Mutating a minibinder against a bacterial UspA domain

The target is a UspA domain-containing protein from bacteria.

Target sequence: MPIDPRSSHAKTFCAMATSQLFKKILVPVDNSKYSIGAARFAVNLARAHESQLIFLHIVEVRAIETMARYGSESKESLLVKAEESGWKILYSLEEEAVSQHVKVALILEEGTAQRIILDSAAKYNVDLIVLGKHRKSGSSRKESLAVEPIIEHAECPVMLAK

Starting binder sequence: DARRELYRRIYEFVQRAAEEGRLLTREDLEYLIRLLERAAGQNPRARFALRFLLRFKRRADGDWPDDIEIRQEQFARFMRRLAQQ

Predicted structure:
Amino acid sequence: MPIDPRSSHAKTFCAMATSQLFKKILVPVDNSKYSIGAARFAVNLARAHESQLIFLHIVEVRAIETMARYGSESKESLLVKAEESGWKILYSLEEEAVSQHVKVALILEEGTAQRIILDSAAKYNVDLIVLGKHRKSGSSRKESLAVEPIIEHAECPVMLAK
Amino acid sequence: DARRELYRRIYEFVQRAAEEGRLLTREDLEYLIRLLERAAGQNPRARFALRFLLRFKRRADGDWPDDIEIRQEQFARFMRRLAQQ
């Protein structure tokens, strides 16, 4: 039986389905404007649905290893600096989320962005991943977030925030 | 050195709680803050870890166990790294 979106049954069904889907939201973040925009979109979404929000920052270990191999700084020193920089990003976003009364947890992980995102989503049973719309896989040799593998392998919805 | 030994002592305290499946309490965090304050001095990495604990303590009474567990794991990892320098 088709559901008329204007009927009271359709409105109730849609509202119930939407609230059940947005319990835990994972948001990978970095310093890019797209990532910051996605994080702010996710804060608004979580406030509207009383969701729990998880900000995730990923230290790209291969980039650190390359810098250590060809630079003067040790891998350990570079990792600590990257970790400290990542926490500054996470704390800044936490402050914004908390000011809007959104429950937020902060994760910093080291590894490959796509693997860490998928593993974190599974580990914490998130029901939505929010990504900034930023594709550099075809335009950059540097390790950048390619969203296609995340969309393909995620066991939950993936939203691209513009 | 004494600072590195204190970092390791803090790390082991947190790891022991995790191995027991126990979340850190407010009292645990207050104990760890006191230990880390002895190590911090003007060392920027120790002061950053102290700031992490102070933020963590603000959340210790919350009713979101995943948040507490996440912060506990993250802090242990940072202390392990400091202990290995």

All structures and binding effects described here come from computer predictions, and none is an experimental measurement.

The first variant is F48L/R71L. In the starting binder, F48 on helix 3 lies against target residues E84, W87 and Y91, while R71 on helix 4 forms a salt bridge with the target's E94. The variant ranks worse than its parent, the starting design. L48 touches the target's E83, E84 and W87, and L71 finds no lasting partner. Losing the salt bridge is a plausible cost, although the two mutations cannot be judged separately.

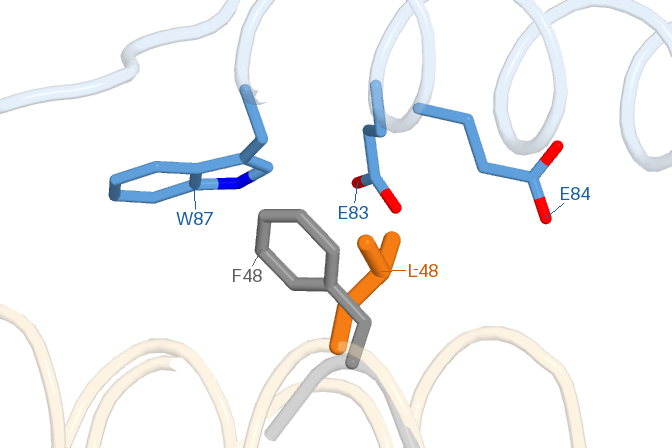
F48L near target residues E83, E84 and W87, with the old binder overlaid on the new pose, the old side chain in gray, the new one in orange and the target's residues in blue. Only one of the repeated predictions is pictured each time, with dashes for its possible hydrogen bonds; the discussion ignores those that don't recur across predictions.

R71E changes only the arginine that pairs with the target's E94, reversing its charge. This is predicted to diminish binding sharply. The new glutamate sits close to E94, so an attraction has probably become a repulsion. The starting design remains the parent.

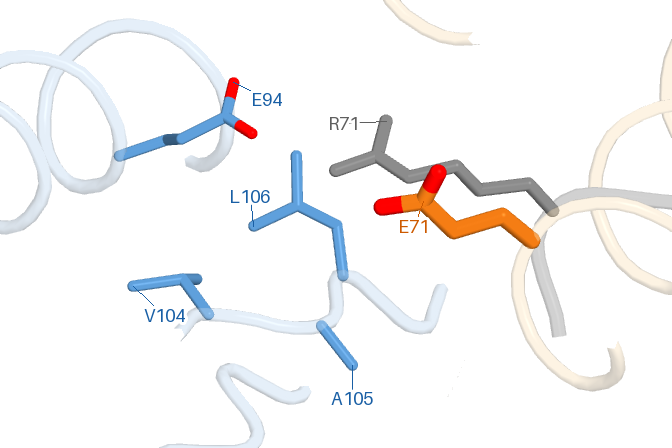
R71E with target residues E94, V104, A105 and L106.

F48M replaces the binder's aromatic ring against target E84, W87 and Y91 with a flexible, unbranched side chain. It ranks better and becomes the parent. M48 rests on the target's E83 and E84. Nearby, binder P44 now touches target V80 and binder R45 gains salt bridges with target E76 and E83, although binder W64 loses several contacts. Methionine may let this end of helix 3 settle closer to the acidic target helix.

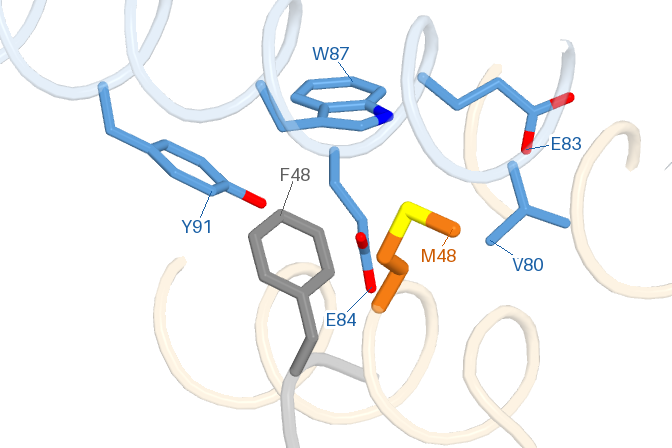
F48M with target residues V80, E83, E84, W87 and Y91.

R55Q/R77Q neutralizes two binder arginines. R55, on helix 3, leans on the target's Y91 and pairs with E94 and E95. R77, on helix 4, pairs with the target's E109 but also lies near the positive K123. The variant ranks far worse, and no reliable bound arrangement emerges. Glutamine can hydrogen bond but cannot form salt bridges, which may explain the drop, though either mutation could be responsible.

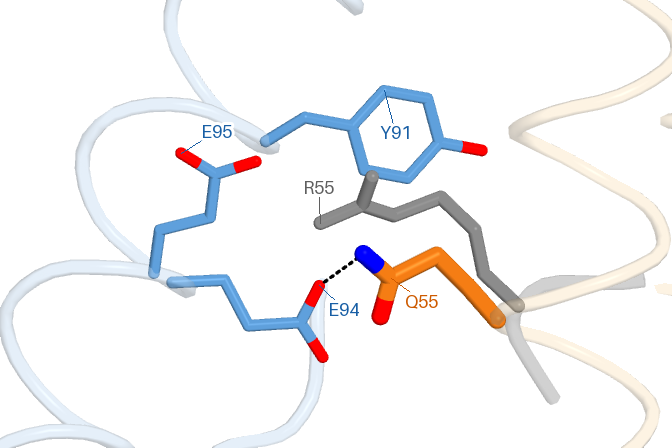
R55Q with target residues Y91, E94 and E95.

D67H/E73D alters two acidic residues of binder helix 4. D67 touches the target's A105, and E73 makes a salt bridge with target K123 and a hydrogen bond to Y124. Predicted binding falls steeply, and the binder cannot be placed with confidence. A histidine ring might crowd the target strand, or the shorter aspartate might fall short of its partners, but without a dependable structure both ideas are guesses.

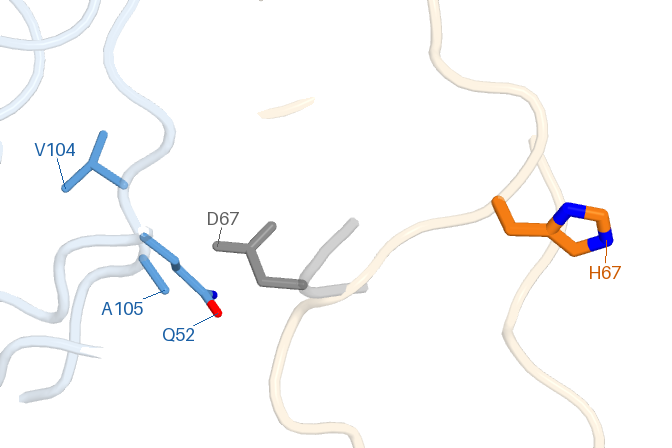
D67H near target residues Q52, V104 and A105, with the variant overlaid on the earlier design's pose.

R8E reverses a charge on binder helix 1, where the arginine has no persistent contact with the target. The ranking is essentially unchanged, and the parent is kept. E8 also stays clear of the target, which probably explains why this charge reversal is tolerated.

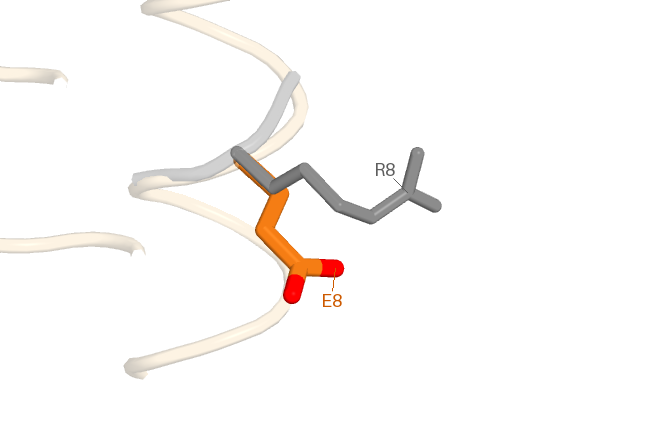
R8E, with no target residue near enough to be drawn.

In D28E/F78Y, the first mutation lies on binder helix 2, away from the interface, and the second adds a hydroxyl to a helix 4 ring that rests on target W87. The pair is predicted to diminish binding greatly. E28 remains out of contact, while Y78 lies against the target's E83 and E84 and hydrogen bonds to E84. The binder shifts, and its R45 trades target E76 and E83 for E84. Tyrosine is the likelier cause given its location, but it is not tested alone. A new hydrogen bond does not guarantee a better design.

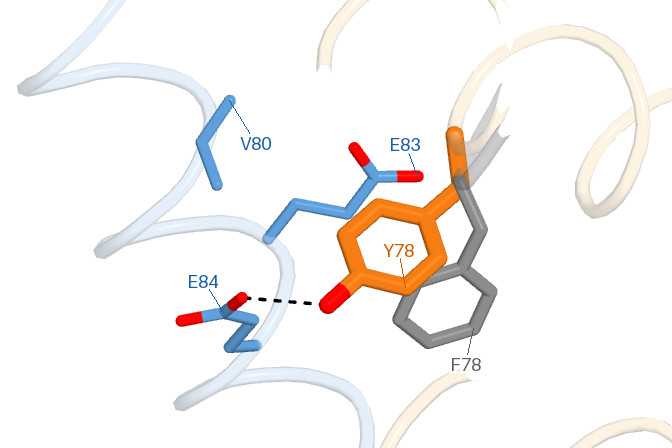
F78Y near target residues V80, E83 and E84, with the old binder overlaid on the new pose.

R55Y puts an aromatic ring in place of the binder arginine that touches target Y91 and pairs with E94 and E95. It ranks far below the parent. Y55 lies against the target's E94 and L106, the salt bridges at this position disappear, and the binder again moves. With no second mutation involved, this suggests that the site needs a long, positive side chain and that ring packing is a poor substitute.

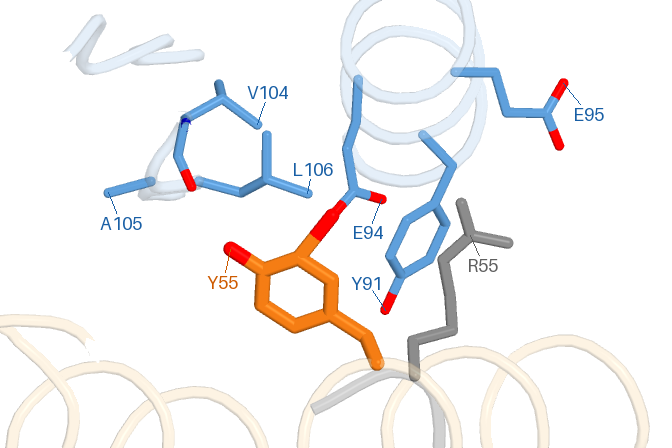
R55Y with target residues Y91, E94, E95 and L106.

R59K/R81N shortens two binder side chains. R59, on helix 3, pairs with target E94 and touches V98, while R81, on helix 4, forms salt bridges with target E83 and E110. The variant ranks much worse. K59 keeps its charge but leaves E94, hydrogen bonding to the backbone of target V104 instead. N81 still reaches E83 and E110, though only through hydrogen bonds. Both positions give up salt bridges, so either or both may account for the loss.

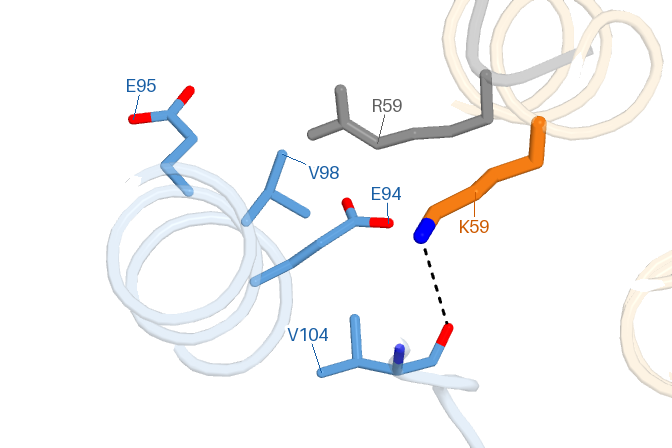
R59K with target residues E94, E95, V98 and V104.

F78N exchanges the binder ring on target W87 for a small polar side chain. Predicted binding stays about level, and the F48M design continues as the parent. N78 only grazes W87, while binder M48 gains contact with that tryptophan and binder Q74 with target I107. These contacts may compensate, and the ring at position 78 appears dispensable.

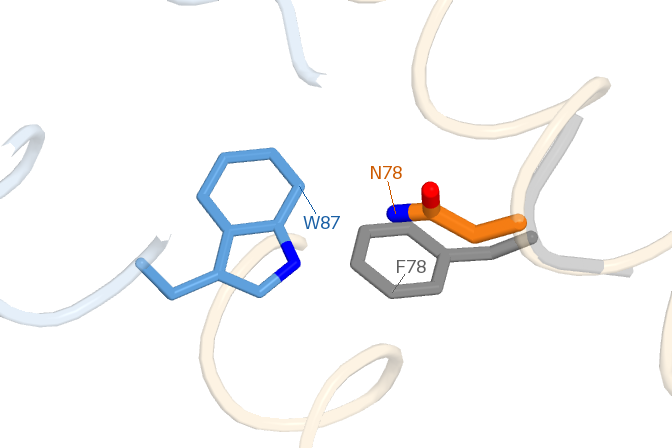
F78N with target residue W87.

F52D/D66N changes binder F52, which lies on target W87 from helix 3, and binder D66, which pairs with target K103 from the start of helix 4. A large drop in ranking follows, with no trustworthy model of the complex. Aspartate would bring a charge against the tryptophan on an already acidic helix, and asparagine cannot keep the salt bridge. Either could be damaging.

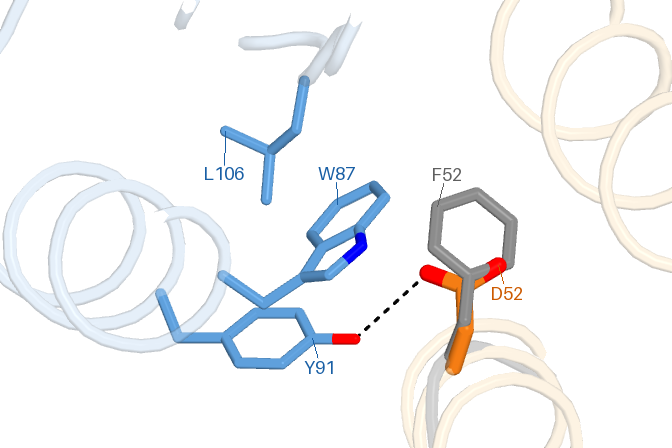
F52D with target residues W87, Y91 and L106.

D67V swaps the binder aspartate touching target A105 for a hydrophobic residue of similar size. It is predicted to boost binding and joins F48M in the parent. V67 contacts both Q52 and A105 on the target. Close by, binder W64 regains contact with target K103, the backbone of binder G62 hydrogen bonds to that lysine, and binder D66 switches from it to target K24. The aspartate had no salt bridge here, so valine probably covers the strands without the cost of burying a charge.

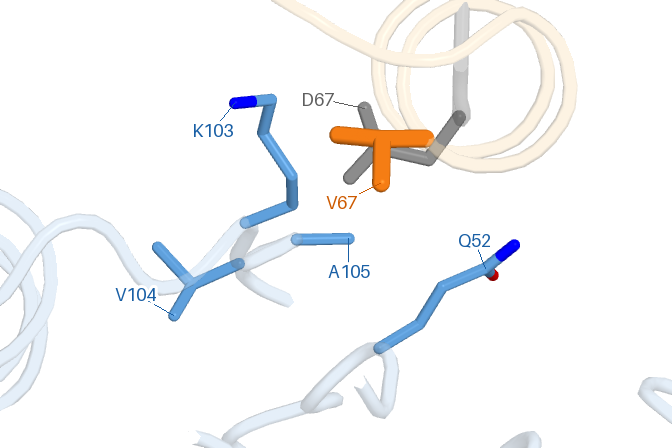
D67V with target residues Q52, K103, V104 and A105.

R59M/R71L makes two binder arginines hydrophobic. Both pair with target E94, while R59 also touches V98 and R71 hydrogen bonds to the backbone of V104. The variant ranks far worse than the parent. M59 moves onto the target's A105, L71 scarcely reaches L106, and the binder changes position. The two effects cannot be separated, but the result fits the earlier signs that E94 is best met by positive charge.

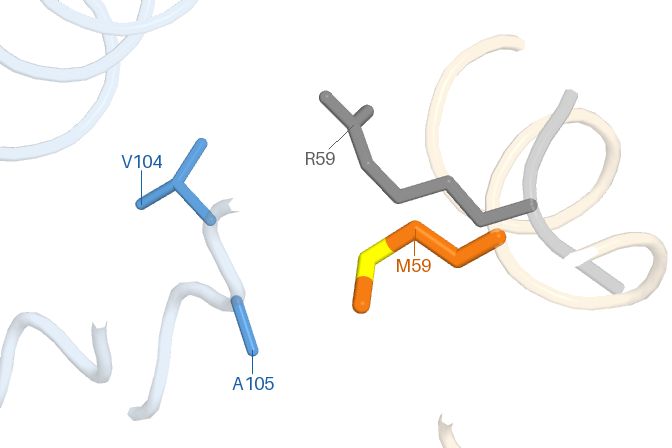
R59M near target residues V104 and A105, with the old binder overlaid on the new pose.

R51M/V67L changes binder R51, on helix 3 against target Y91, and enlarges the valine that touches target Q52 and A105. The two designs rank about equally, so the parent stays. M51 keeps the Y91 contact, and L67 extends its packing to target K103 and V104. Unless the effects cancel, position 51 does not need its charge, and the wider contact at 67 adds little.

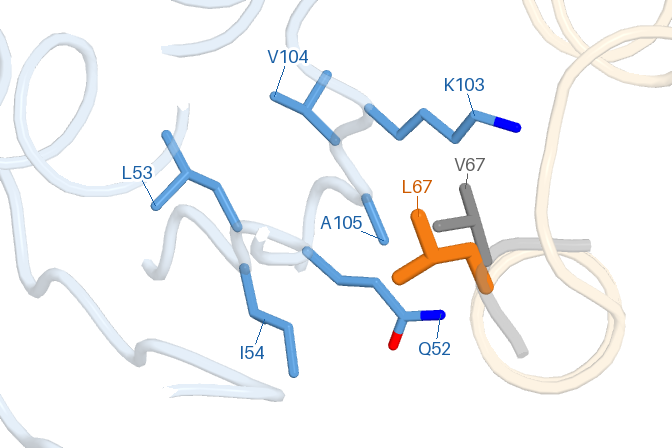
V67L with target residues Q52, K103, V104 and A105.

F52Y/R81K modifies the binder ring on target W87 and the binder arginine that pairs with target E83 and E110. This variant ranks better and is carried forward. Y52 still lies on W87, and K81 keeps both salt bridges. Elsewhere, binder D63 pairs with target K103, while binder R71 loses its salt bridge to target E94 but still hydrogen bonds to the V104 backbone. Both mutations preserve the chemistry of their sites, but the contacts do not clearly explain the gain or show which one provides it.

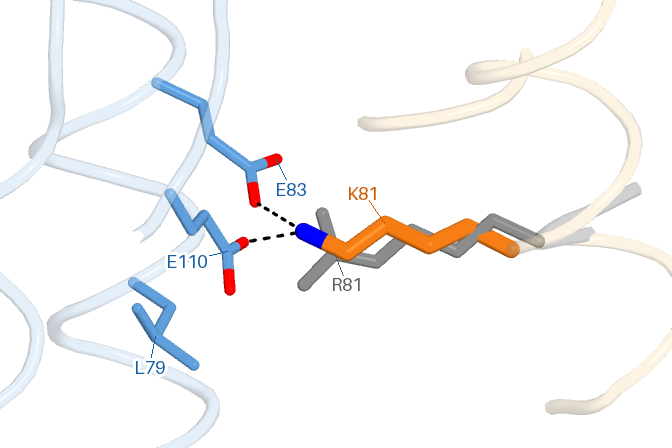
R81K with target residues L79, E83 and E110.

The best design overall is F48M/F52Y/D67V/R81K. It ranks far better than the start, and its interface is predicted with confidence.

Final binder sequence: DARRELYRRIYEFVQRAAEEGRLLTREDLEYLIRLLERAAGQNPRARMALRYLLRFKRRADGDWPDVIEIRQEQFARFMRKLAQQ

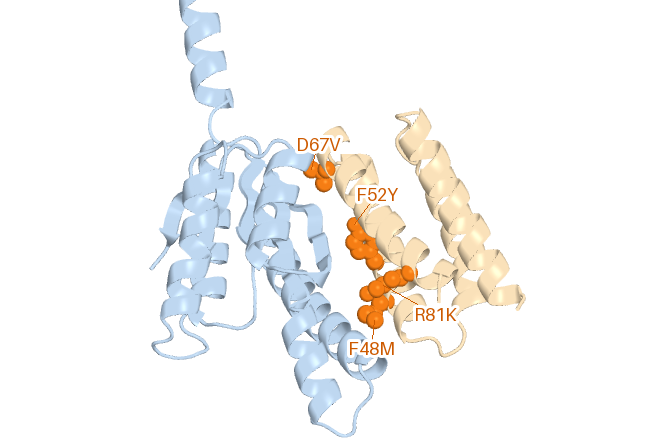
The final complex, with the target in pale blue, the binder in pale orange and the side chains that differ from the start as orange spheres.

The predictions favor a binder whose helices 3 and 4 meet this target's glutamates with positive charge. Arginine is preferred at binder position 55, facing target E94 and E95, and is worth keeping at 59 and 71 nearby, although 59 was never mutated alone. Lysine or arginine at binder position 81 serves target E83 and E110. In the final model, binder R45 and R77 pair with further glutamates, while binder D63, D66 and E73 answer the target's K103, K24 and K123.

For packing, the predictions favor methionine at binder position 48 against target E83 and E84, an aromatic ring at 52 on target W87, and valine or leucine at 67 beside target Q52. Binder positions 8 and 78, and probably 51, leave some freedom, though the variant with tyrosine at 78 fares poorly. The main things to avoid are negative charge beside target E94, neutral replacements for the arginines around it, and new contacts that come with a shift of the whole binder.